Q: What is the target?

A: A plant RING-type E3 ubiquitin transferase, possibly just one domain of it.

Q: The target sequence is: MVPASTEAIVSLPKKKEDGDEIESCSVCLEELPVGAVVSTLPCSHVFHSDCILKWLNKSHYCPICRFEMPIDE

The starting antibody Fv, numbered sequentially along each chain, is: VH: EVQLVESGGGLVQPGGSLRLSCVASGFTFSDFEMNWVRQAPGKGLEWLSYIHKSGGTAYYADSVKGRFTISRDNAKNSMYLQMNSLRAEDTAVYYCVRFQSSSPSGSGDPLFVSWGQGTLVTVSS VL: DIVMTQSPLSLPVTPGEPASISCRSSQSLLMAGYNQLDWYLQKPGQSPQLLIYLASRRASGVPDRFSGSGSGTDFTLKISRVEAEDVGVYYCMQVADDITFGQGTRLEIK

The two are predicted to dock like this:
């Protein structure tokens, strides 16, 4: 497996969830309550920040659409 | 239309070498990682090698590590497999493969996977 | 490496009957809530074609008689009514840790 680059991971946009709906993190399968910290990949898919960080340290692909994140070379 | 065309296969003696080529068209080749997959006659699929879109990072299956070298030339829309120290068990059809999605949006579009038609390598004494 | 094991390896089917193919992985393929498991069909004389991705999503142009299910380590491809054009070898492929394929299941009309 090829992880995403450190710069790509640390540069992911983060924000607190502010919607009226409870969303679930597709990595940890837990709900994303209002105020949860989420990260958005360049392909626009949204994940709980801790869950996507764990994944991107192992793989550089979006888990949903397999969009290719930068790698360290 | 996406096309991947392999060439360079043929008959070679054990211990010999061959260089395979894959020429890509119908997409921006330099945006995509590329792979080699082989299939021995009457057998299953075996992933062999990966190369990053930059050409700077490559991975190999244990069965070919140290003997095969993947490379690419993005200016020529081409990928290569240098095969050295060939063995009878390397006899196979070799495929050039693009496995990843090209979608830049989060729309959930299907993966755009493309396989070439393959080139036959026969290693026989 | 993640080992992929398919069953059965040979599957003779009467036209119009259902078929079911199993694929098991040595490790969970569930990553980010999505199973990193794809199904391919290689028809006679052709290159492999993608049928199913993320365990259950049909690729473009794939008939709805094909369906995928399962999660984690156990996955199933089902064909609700086998047609003559479905003949070939079916492979599962994992992309959760590098790339590995199952051994293939050869579907034949009997």
């Amino acid at each position: 497996m090829v992880p995403a680059s450190t710069e790509a991971i640390v540069s992911l946009p983060k924000k607190k969830e502010d919607g009226d709906e409870i969303e679930s993190c597709s990595v940890c399968l837990e709900e994303l309550p209002v105020g949860a910290v989420v990260s958005t990949l360049p392909c626009s898919h949204v994940f709980h920040s801790d869950c996507i960080l764990k994944w991107l340290n192992k793989s550089h692909y979006c888990p949903i659409c397999r969009f290719e994140m930068p790698i360290d070379e | 239309e996406v096309q991947l065309v392999e060439s360079g296969g043929g008959l070679v003696q054990p211990g010999g070498s061959l260089r395979l080529s894959c020429v890509a068209s119908g997409f921006t080749f330099s945006d995509f990682e590329m792979n080699w997959v082989r299939q021995a006659p009457g057998k299953g699929l075996e992933w062999l090698s990966y190369i990053h879109k930059s050409g700077g990072t490559a991975y190999y299956a244990d069965s070919v590590k140290g003997r095969f070298t993947i490379s690419r030339d993005n200016a020529k829309n081409s990928m290569y497999l240098q095969m050295n120290s060939l063995r009878a068990e390397d006899t196979a059809v070799y495929y050039c493969v693009r496995f990843q999605s090209s979608s830049p949006s989060g729309s959930g579009d299907p993966l755009f996977v493309s396989w070439g038609q393959g080139t036959l390598v026969t290693v026989s004494s | 490496d993640i080992v992929m094991t398919q069953s059965p390896l040979s599957l003779p089917v009467t036209p119009g009957e259902p078929a079911s193919i199993s694929c098991r992985s040595s490790q969970s393929l569930l990553m980010a809530g999505y199973n990193q498991l794809d199904w391919y069909l290689q028809k006679p004389g052709q290159s492999p074609q993608l049928l199913i991705y993320l365990a259950s999503r049909r690729a473009s142009g794939v008939p709805d008689r094909f369906s995928g299910s399962g999660s984690g380590t156990d996955f199933t491809l089902k064909i609700s009514r086998v047609e003559a054009e479905d003949v070939g070898v079916y492979y599962c492929m994992q992309v959760a840790d590098d790339i590995t394929f199952g051994q293939g299941t050869r579907l034949e009309i009997k």

Where is the site?

A: Mostly on target loops: M1 and V2, the region around S26, and the stretch from H60 to E73. All structures and binding changes here are computed predictions, not measurements. The best design so far serves as the template.

Q: VL R57 grazes target I64. Hypothetically, would R to K at position 57 leave this antibody worse at holding the target, or better?

A: Neither, by prediction, so the template stays. Lysine makes no steady contact, suggesting a peripheral position.

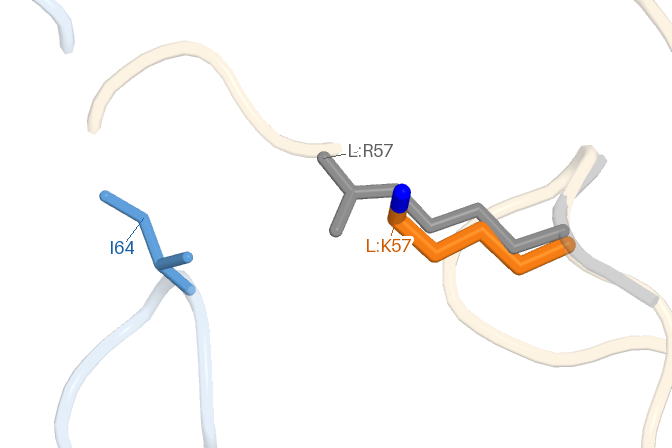
VL R57K near target I64, with the old side chain gray, the new one orange and target residues blue. These views use one predicted model apiece and draw its polar contacts as dashes; the description keeps to bonds found in a majority of the models.

Q: VH T57 packs against target I71 and hydrogen-bonds to E73. Does T to D at position 57 weaken or strengthen the grip?

A: It weakens the predicted grip, and no reliable pose emerges. Aspartate probably repels E73.

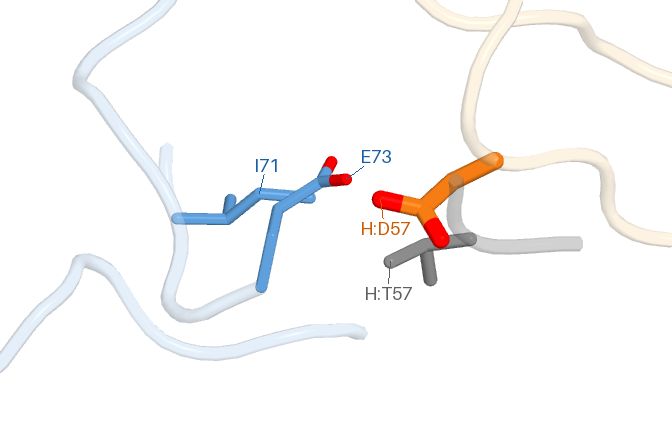
VH T57D with target I71 and E73.

Q: VL D97 rests against target M1. Is it true that D to N at position 97 leaves binding unaffected?

A: Yes, essentially, in the prediction. Asparagine only brushes M1, and the charge seems dispensable. The template stays.

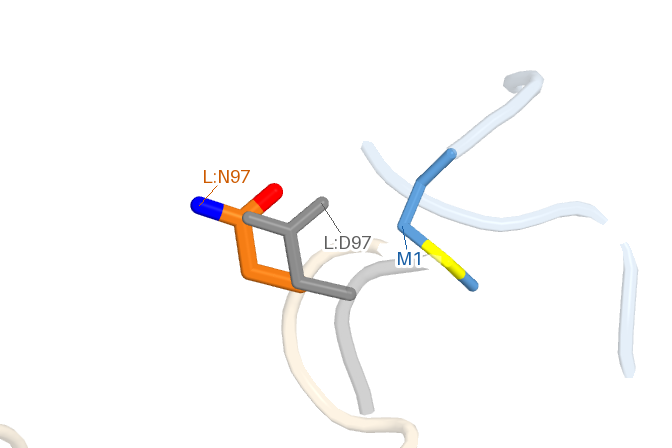
VL D97N with target M1.

Q: VL L54 packs against target I64. Does L to I at position 54 enhance affinity, reduce it or neither?

A: It enhances predicted affinity, making this the template. Isoleucine still meets I64, while VL Y34 gains target F47 and VH Q100 gains R66. The different branching may settle neighbouring loops.

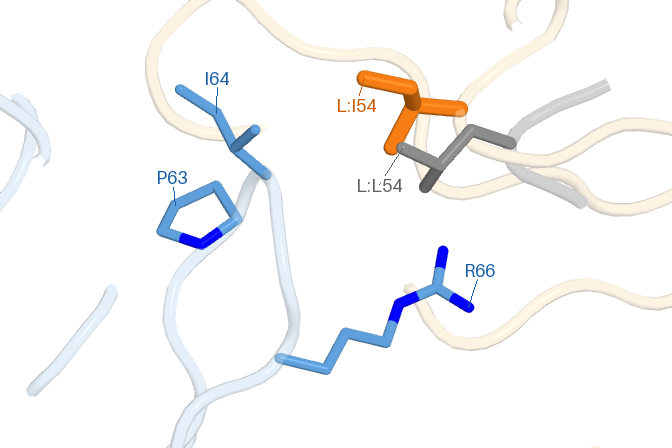
VL L54I with target P63, I64 and R66.

Q: VH S101 skims target C65 and R66; VL Y34 lies against F47, P63 and I64. With S to K at VH 101 and Y to I at VL 34, does the variant hold on as well?

A: No, it is predicted to hold far less well, with no dependable pose. Lysine may repel R66, or isoleucine may cover the hydrophobic patch poorly.

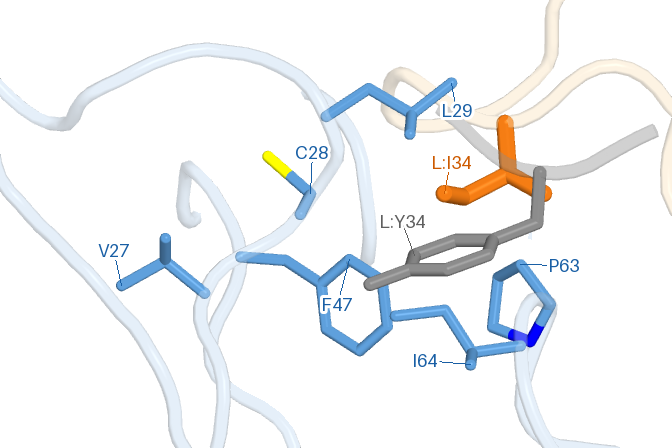
VL Y34I with target F47, P63 and I64.

Q: VL framework residue Y53 grazes target I64. How do you rate Y to R at position 53, with S to D at VH 101?

A: Very harmful, by prediction. Without a trustworthy pose, blame is unclear, though arginine may sit badly near target I64 and R66.

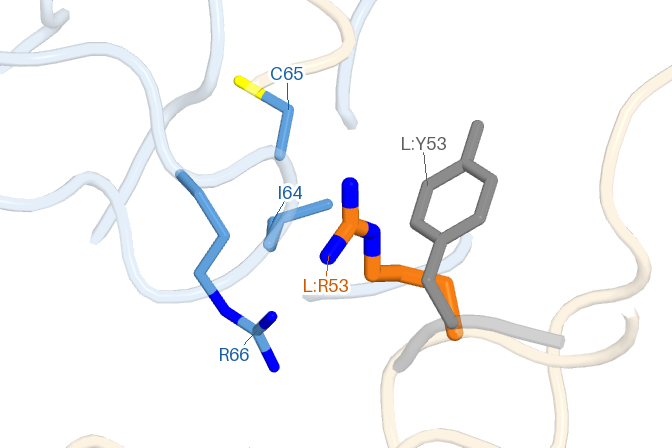
VL Y53R with target I64, C65 and R66.

Q: VH Q100 packs against target Y61, R66 and E68. Would Q to R at position 100 be better or worse?

A: Worse, as modelled. Arginine hydrogen-bonds to R66 and the I64 backbone, but brings its positive charge close to R66's, while VH T57 loses I71 and E73. Those costs may outweigh the gains.

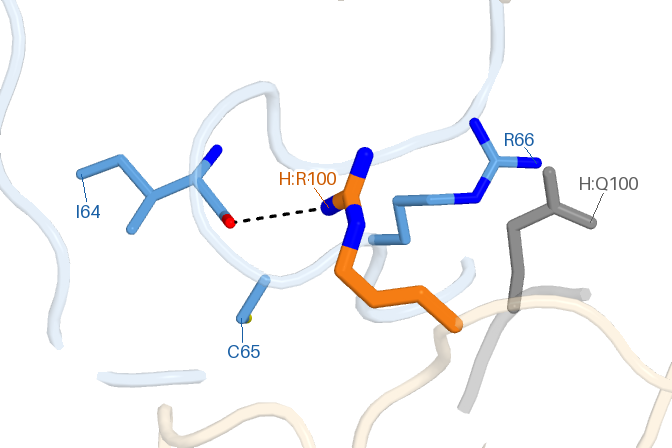
VH Q100R with target I64, C65 and R66, the old binder overlaid on the new pose.

Q: Does that mutation weaken or strengthen the grip when joined by Y to N at VL 34, against target F47, P63 and I64?

A: The predicted grip weakens greatly, and the pose is uncertain. This is worse than arginine alone, so small, polar asparagine probably serves that patch poorly.

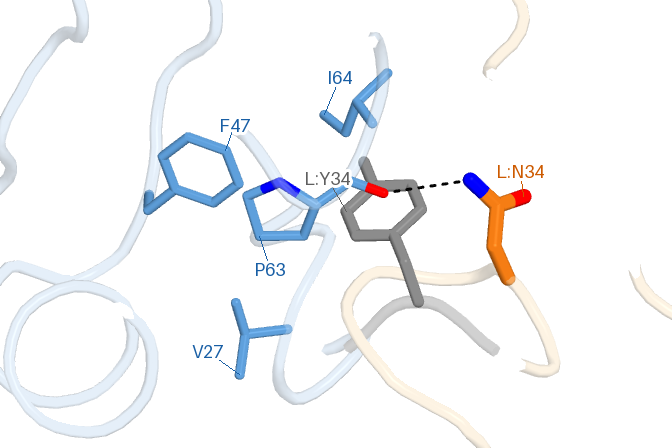
VL Y34N with target F47, P63 and I64.

Q: VH H52 touches target I71 and hydrogen-bonds to E73; VL I54 meets I64. Do H to D at VH 52 and I to V at VL 54 leave binding unaffected?

A: No, predicted binding drops sharply, without a credible pose. Aspartate may repel E73, and valine may fall short of I64.

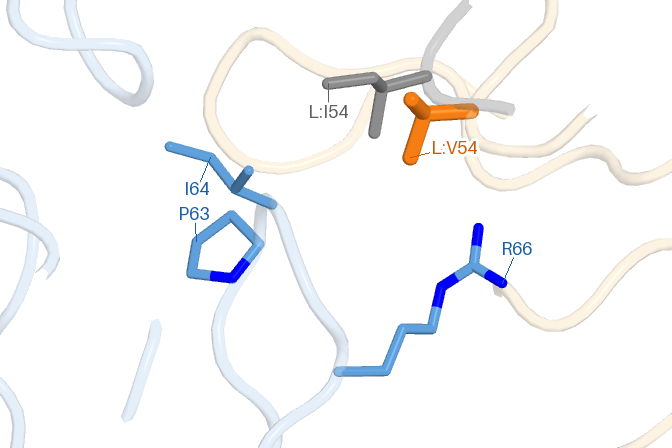
VL I54V with target P63, I64 and R66.

Q: VH G108 just reaches target H45. How would you categorise G to D at position 108, with Q to R at VH 100?

A: Affinity-enhancing in the prediction, and both mutations enter the template. R100 again bonds to target I64 and R66, although VL D38 loses its salt bridge to R66. Since arginine alone does worse, D108 makes the difference here. It has no steady target contact, so it may act by balancing charge or shaping the loop.

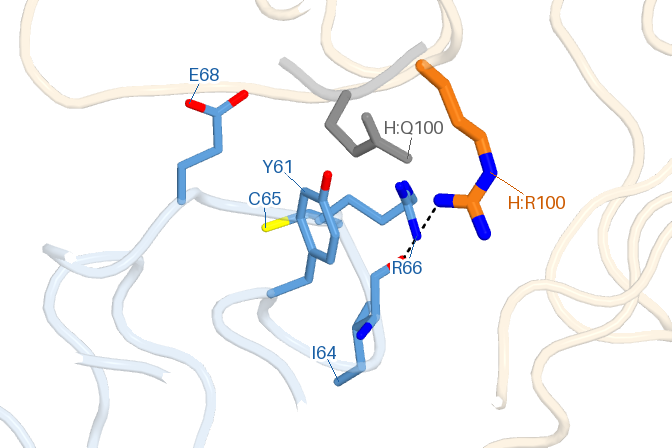
VH Q100R with target Y61, I64, R66 and E68.

Q: VH P110 brushes target C65, and VL Y34 now also touches S26. With P to I at VH 110 and Y to R at VL 34, does the variant hold on as well?

A: No, its predicted hold is far weaker, with no convincing pose. Losing proline may loosen the loop, and arginine may be too polar for the patch.

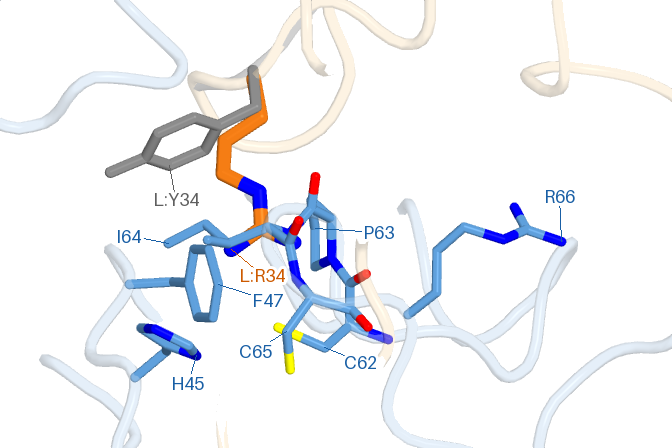
VL Y34R on the template's pose, with target F47, P63 and I64.

Q: VL G33 lightly touches target S26 and V27. How do you rate G to D at position 33?

A: Very harmful, by prediction. The binder adopts a different pose, with aspartate salt-bridging to target K54. The original fit may need glycine's small size or flexibility.

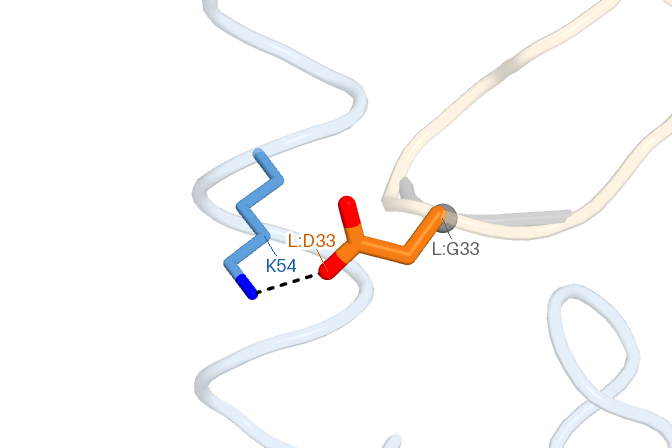
VL G33D with target K54, the old binder overlaid on the new pose.

Q: VH E33 hydrogen-bonds to target Y61 and sits against the like-charged E68. Would E to S at position 33 be better or worse?

A: Neither, as modelled, so the template stays. Serine hydrogen-bonds to E68, and relief from repulsion may merely offset losing Y61.

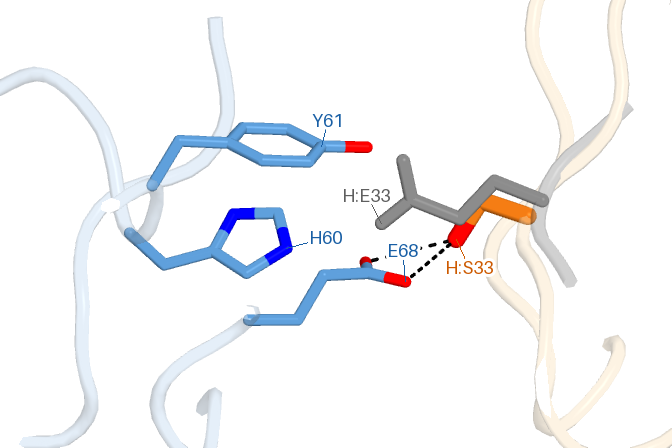
VH E33S with target H60, Y61 and E68.

Q: VH S54 hydrogen-bonds to target E73; VH Y59 covers M1 and V2. Do S to I at position 54 and Y to S at 59 weaken or strengthen the grip?

A: They greatly weaken the predicted grip, leaving the pose unresolved. One removes a hydrogen-bonding hydroxyl and the other a packing ring; either could be responsible.

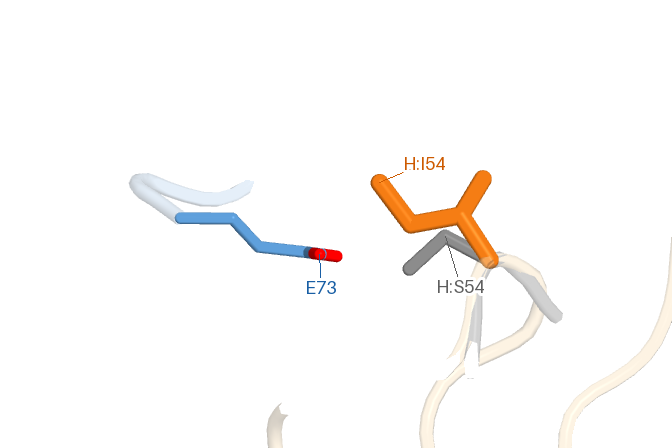
VH S54I on the template's pose, with target E73.

Q: VH S102 makes backbone hydrogen bonds with target R66 and E68; VL A96 grazes M1, W55 and K58. Do S to I at VH 102 and A to L at VL 96 leave binding unaffected?

A: No, predicted binding falls steeply, and no reliable pose appears. Either larger side chain could crowd the interface.

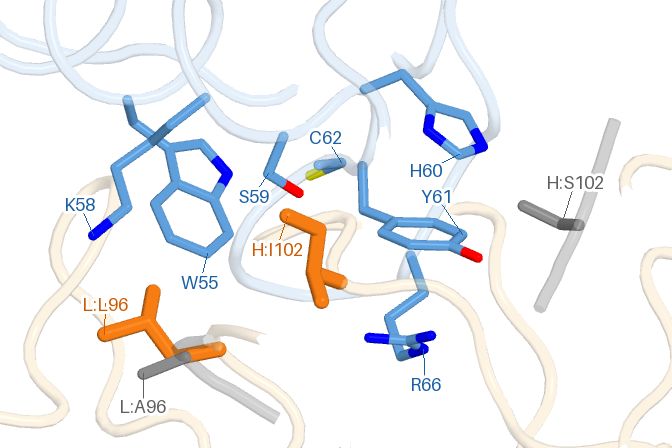
VH S102I and VL A96L on the template's pose, with target W55, K58, Y61 and R66.

Q: At the same VH serine and the VL tyrosine over target I64, how would you categorise S to F at 102 with Y to R at 34?

A: Strongly affinity-reducing in the prediction, with no dependable pose. Phenylalanine may be too bulky, but losing the tyrosine could suffice.

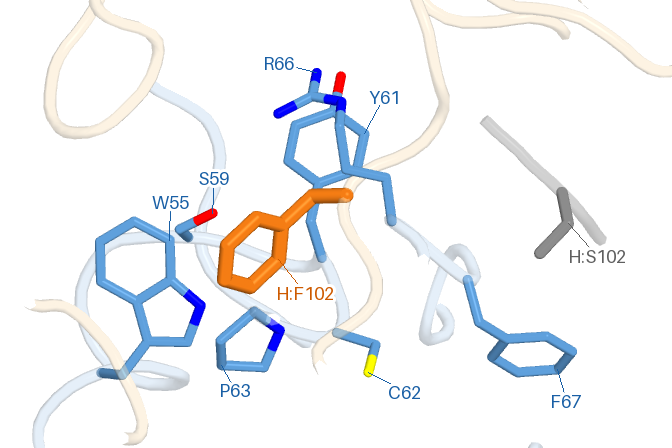
VH S102F on the template's pose, with target Y61, R66 and F67.

Q: VH Y50 packs against target V2. With Y to F at position 50, plus G to S at VL 33 beside target S26 and V27, does the variant hold on as well?

A: No, it is predicted to hold much less well, and its pose is uncertain. The missing hydroxyl may matter, or VL 33 may again need glycine.

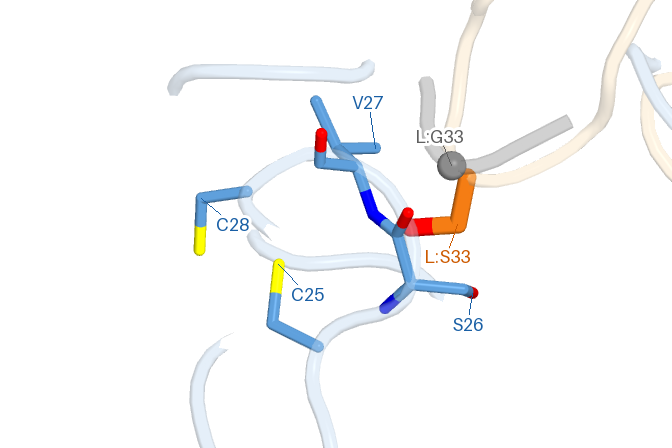
VL G33S on the template's pose, with target S26 and V27.

Q: How do you rate E to S at VH 33, beside target Y61 and E68, with S to A at VH 102, whose backbone bonds to R66 and E68?

A: Beneficial, by prediction, and both are kept. A102 pairs backbones with target C65 and packs against C65 and F67. S33 bonds to E68, and VH Y50 gains hydrogen bonds to Y61 and E68. Since serine alone is neutral, alanine's compact nonpolar fit probably helps, perhaps only in combination.

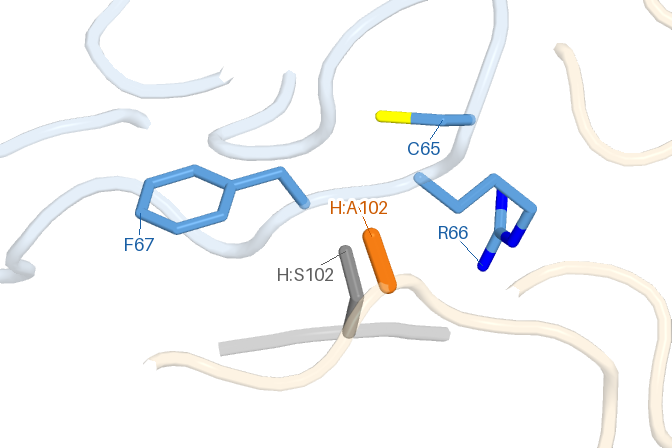
VH S102A with target C65, R66 and F67.

Q: Which design is best overall?

A: That last variant, carrying VL L54I and VH E33S, Q100R, S102A and G108D. It is predicted to bind far better than the start, with moderate confidence in the interface.

Its sequence is: VH: EVQLVESGGGLVQPGGSLRLSCVASGFTFSDFSMNWVRQAPGKGLEWLSYIHKSGGTAYYADSVKGRFTISRDNAKNSMYLQMNSLRAEDTAVYYCVRFRSASPSGSDDPLFVSWGQGTLVTVSS VL: DIVMTQSPLSLPVTPGEPASISCRSSQSLLMAGYNQLDWYLQKPGQSPQLLIYIASRRASGVPDRFSGSGSGTDFTLKISRVEAEDVGVYYCMQVADDITFGQGTRLEIK

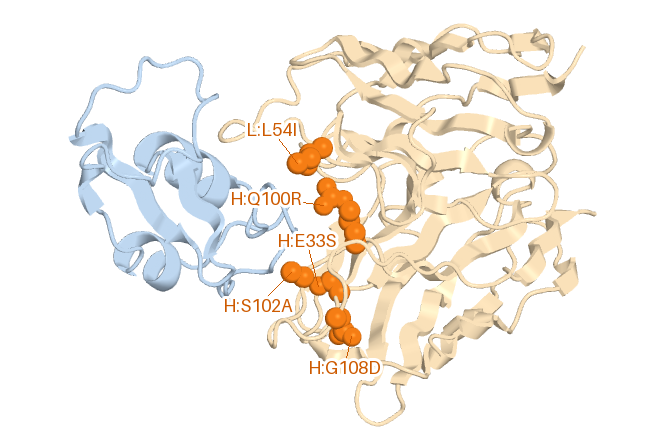
The final complex, target pale blue and binder pale orange, with changed side chains as orange spheres.

Q: What does this target want from a binder?

A: The predictions favor hydrophobic cover for target F47, P63 and I64, with tyrosine at VL 34 and isoleucine nearby at VL 54. Target E73 suits the hydrogen-bond donors at VH 52, 54 and 57, while E68 pairs with VH S33 and Y50, and M1 and V2 with the ring of VH Y59. Along target I64 to F67, they favor backbone hydrogen bonds, a small residue at VH 102, and arginine at VH 100 when accompanied by aspartate at 108.

They disfavor acids facing E73 and replacing VL G33. Bulk at VH 102 and losing VL Y34 also look risky, though those mutations appear only in pairs.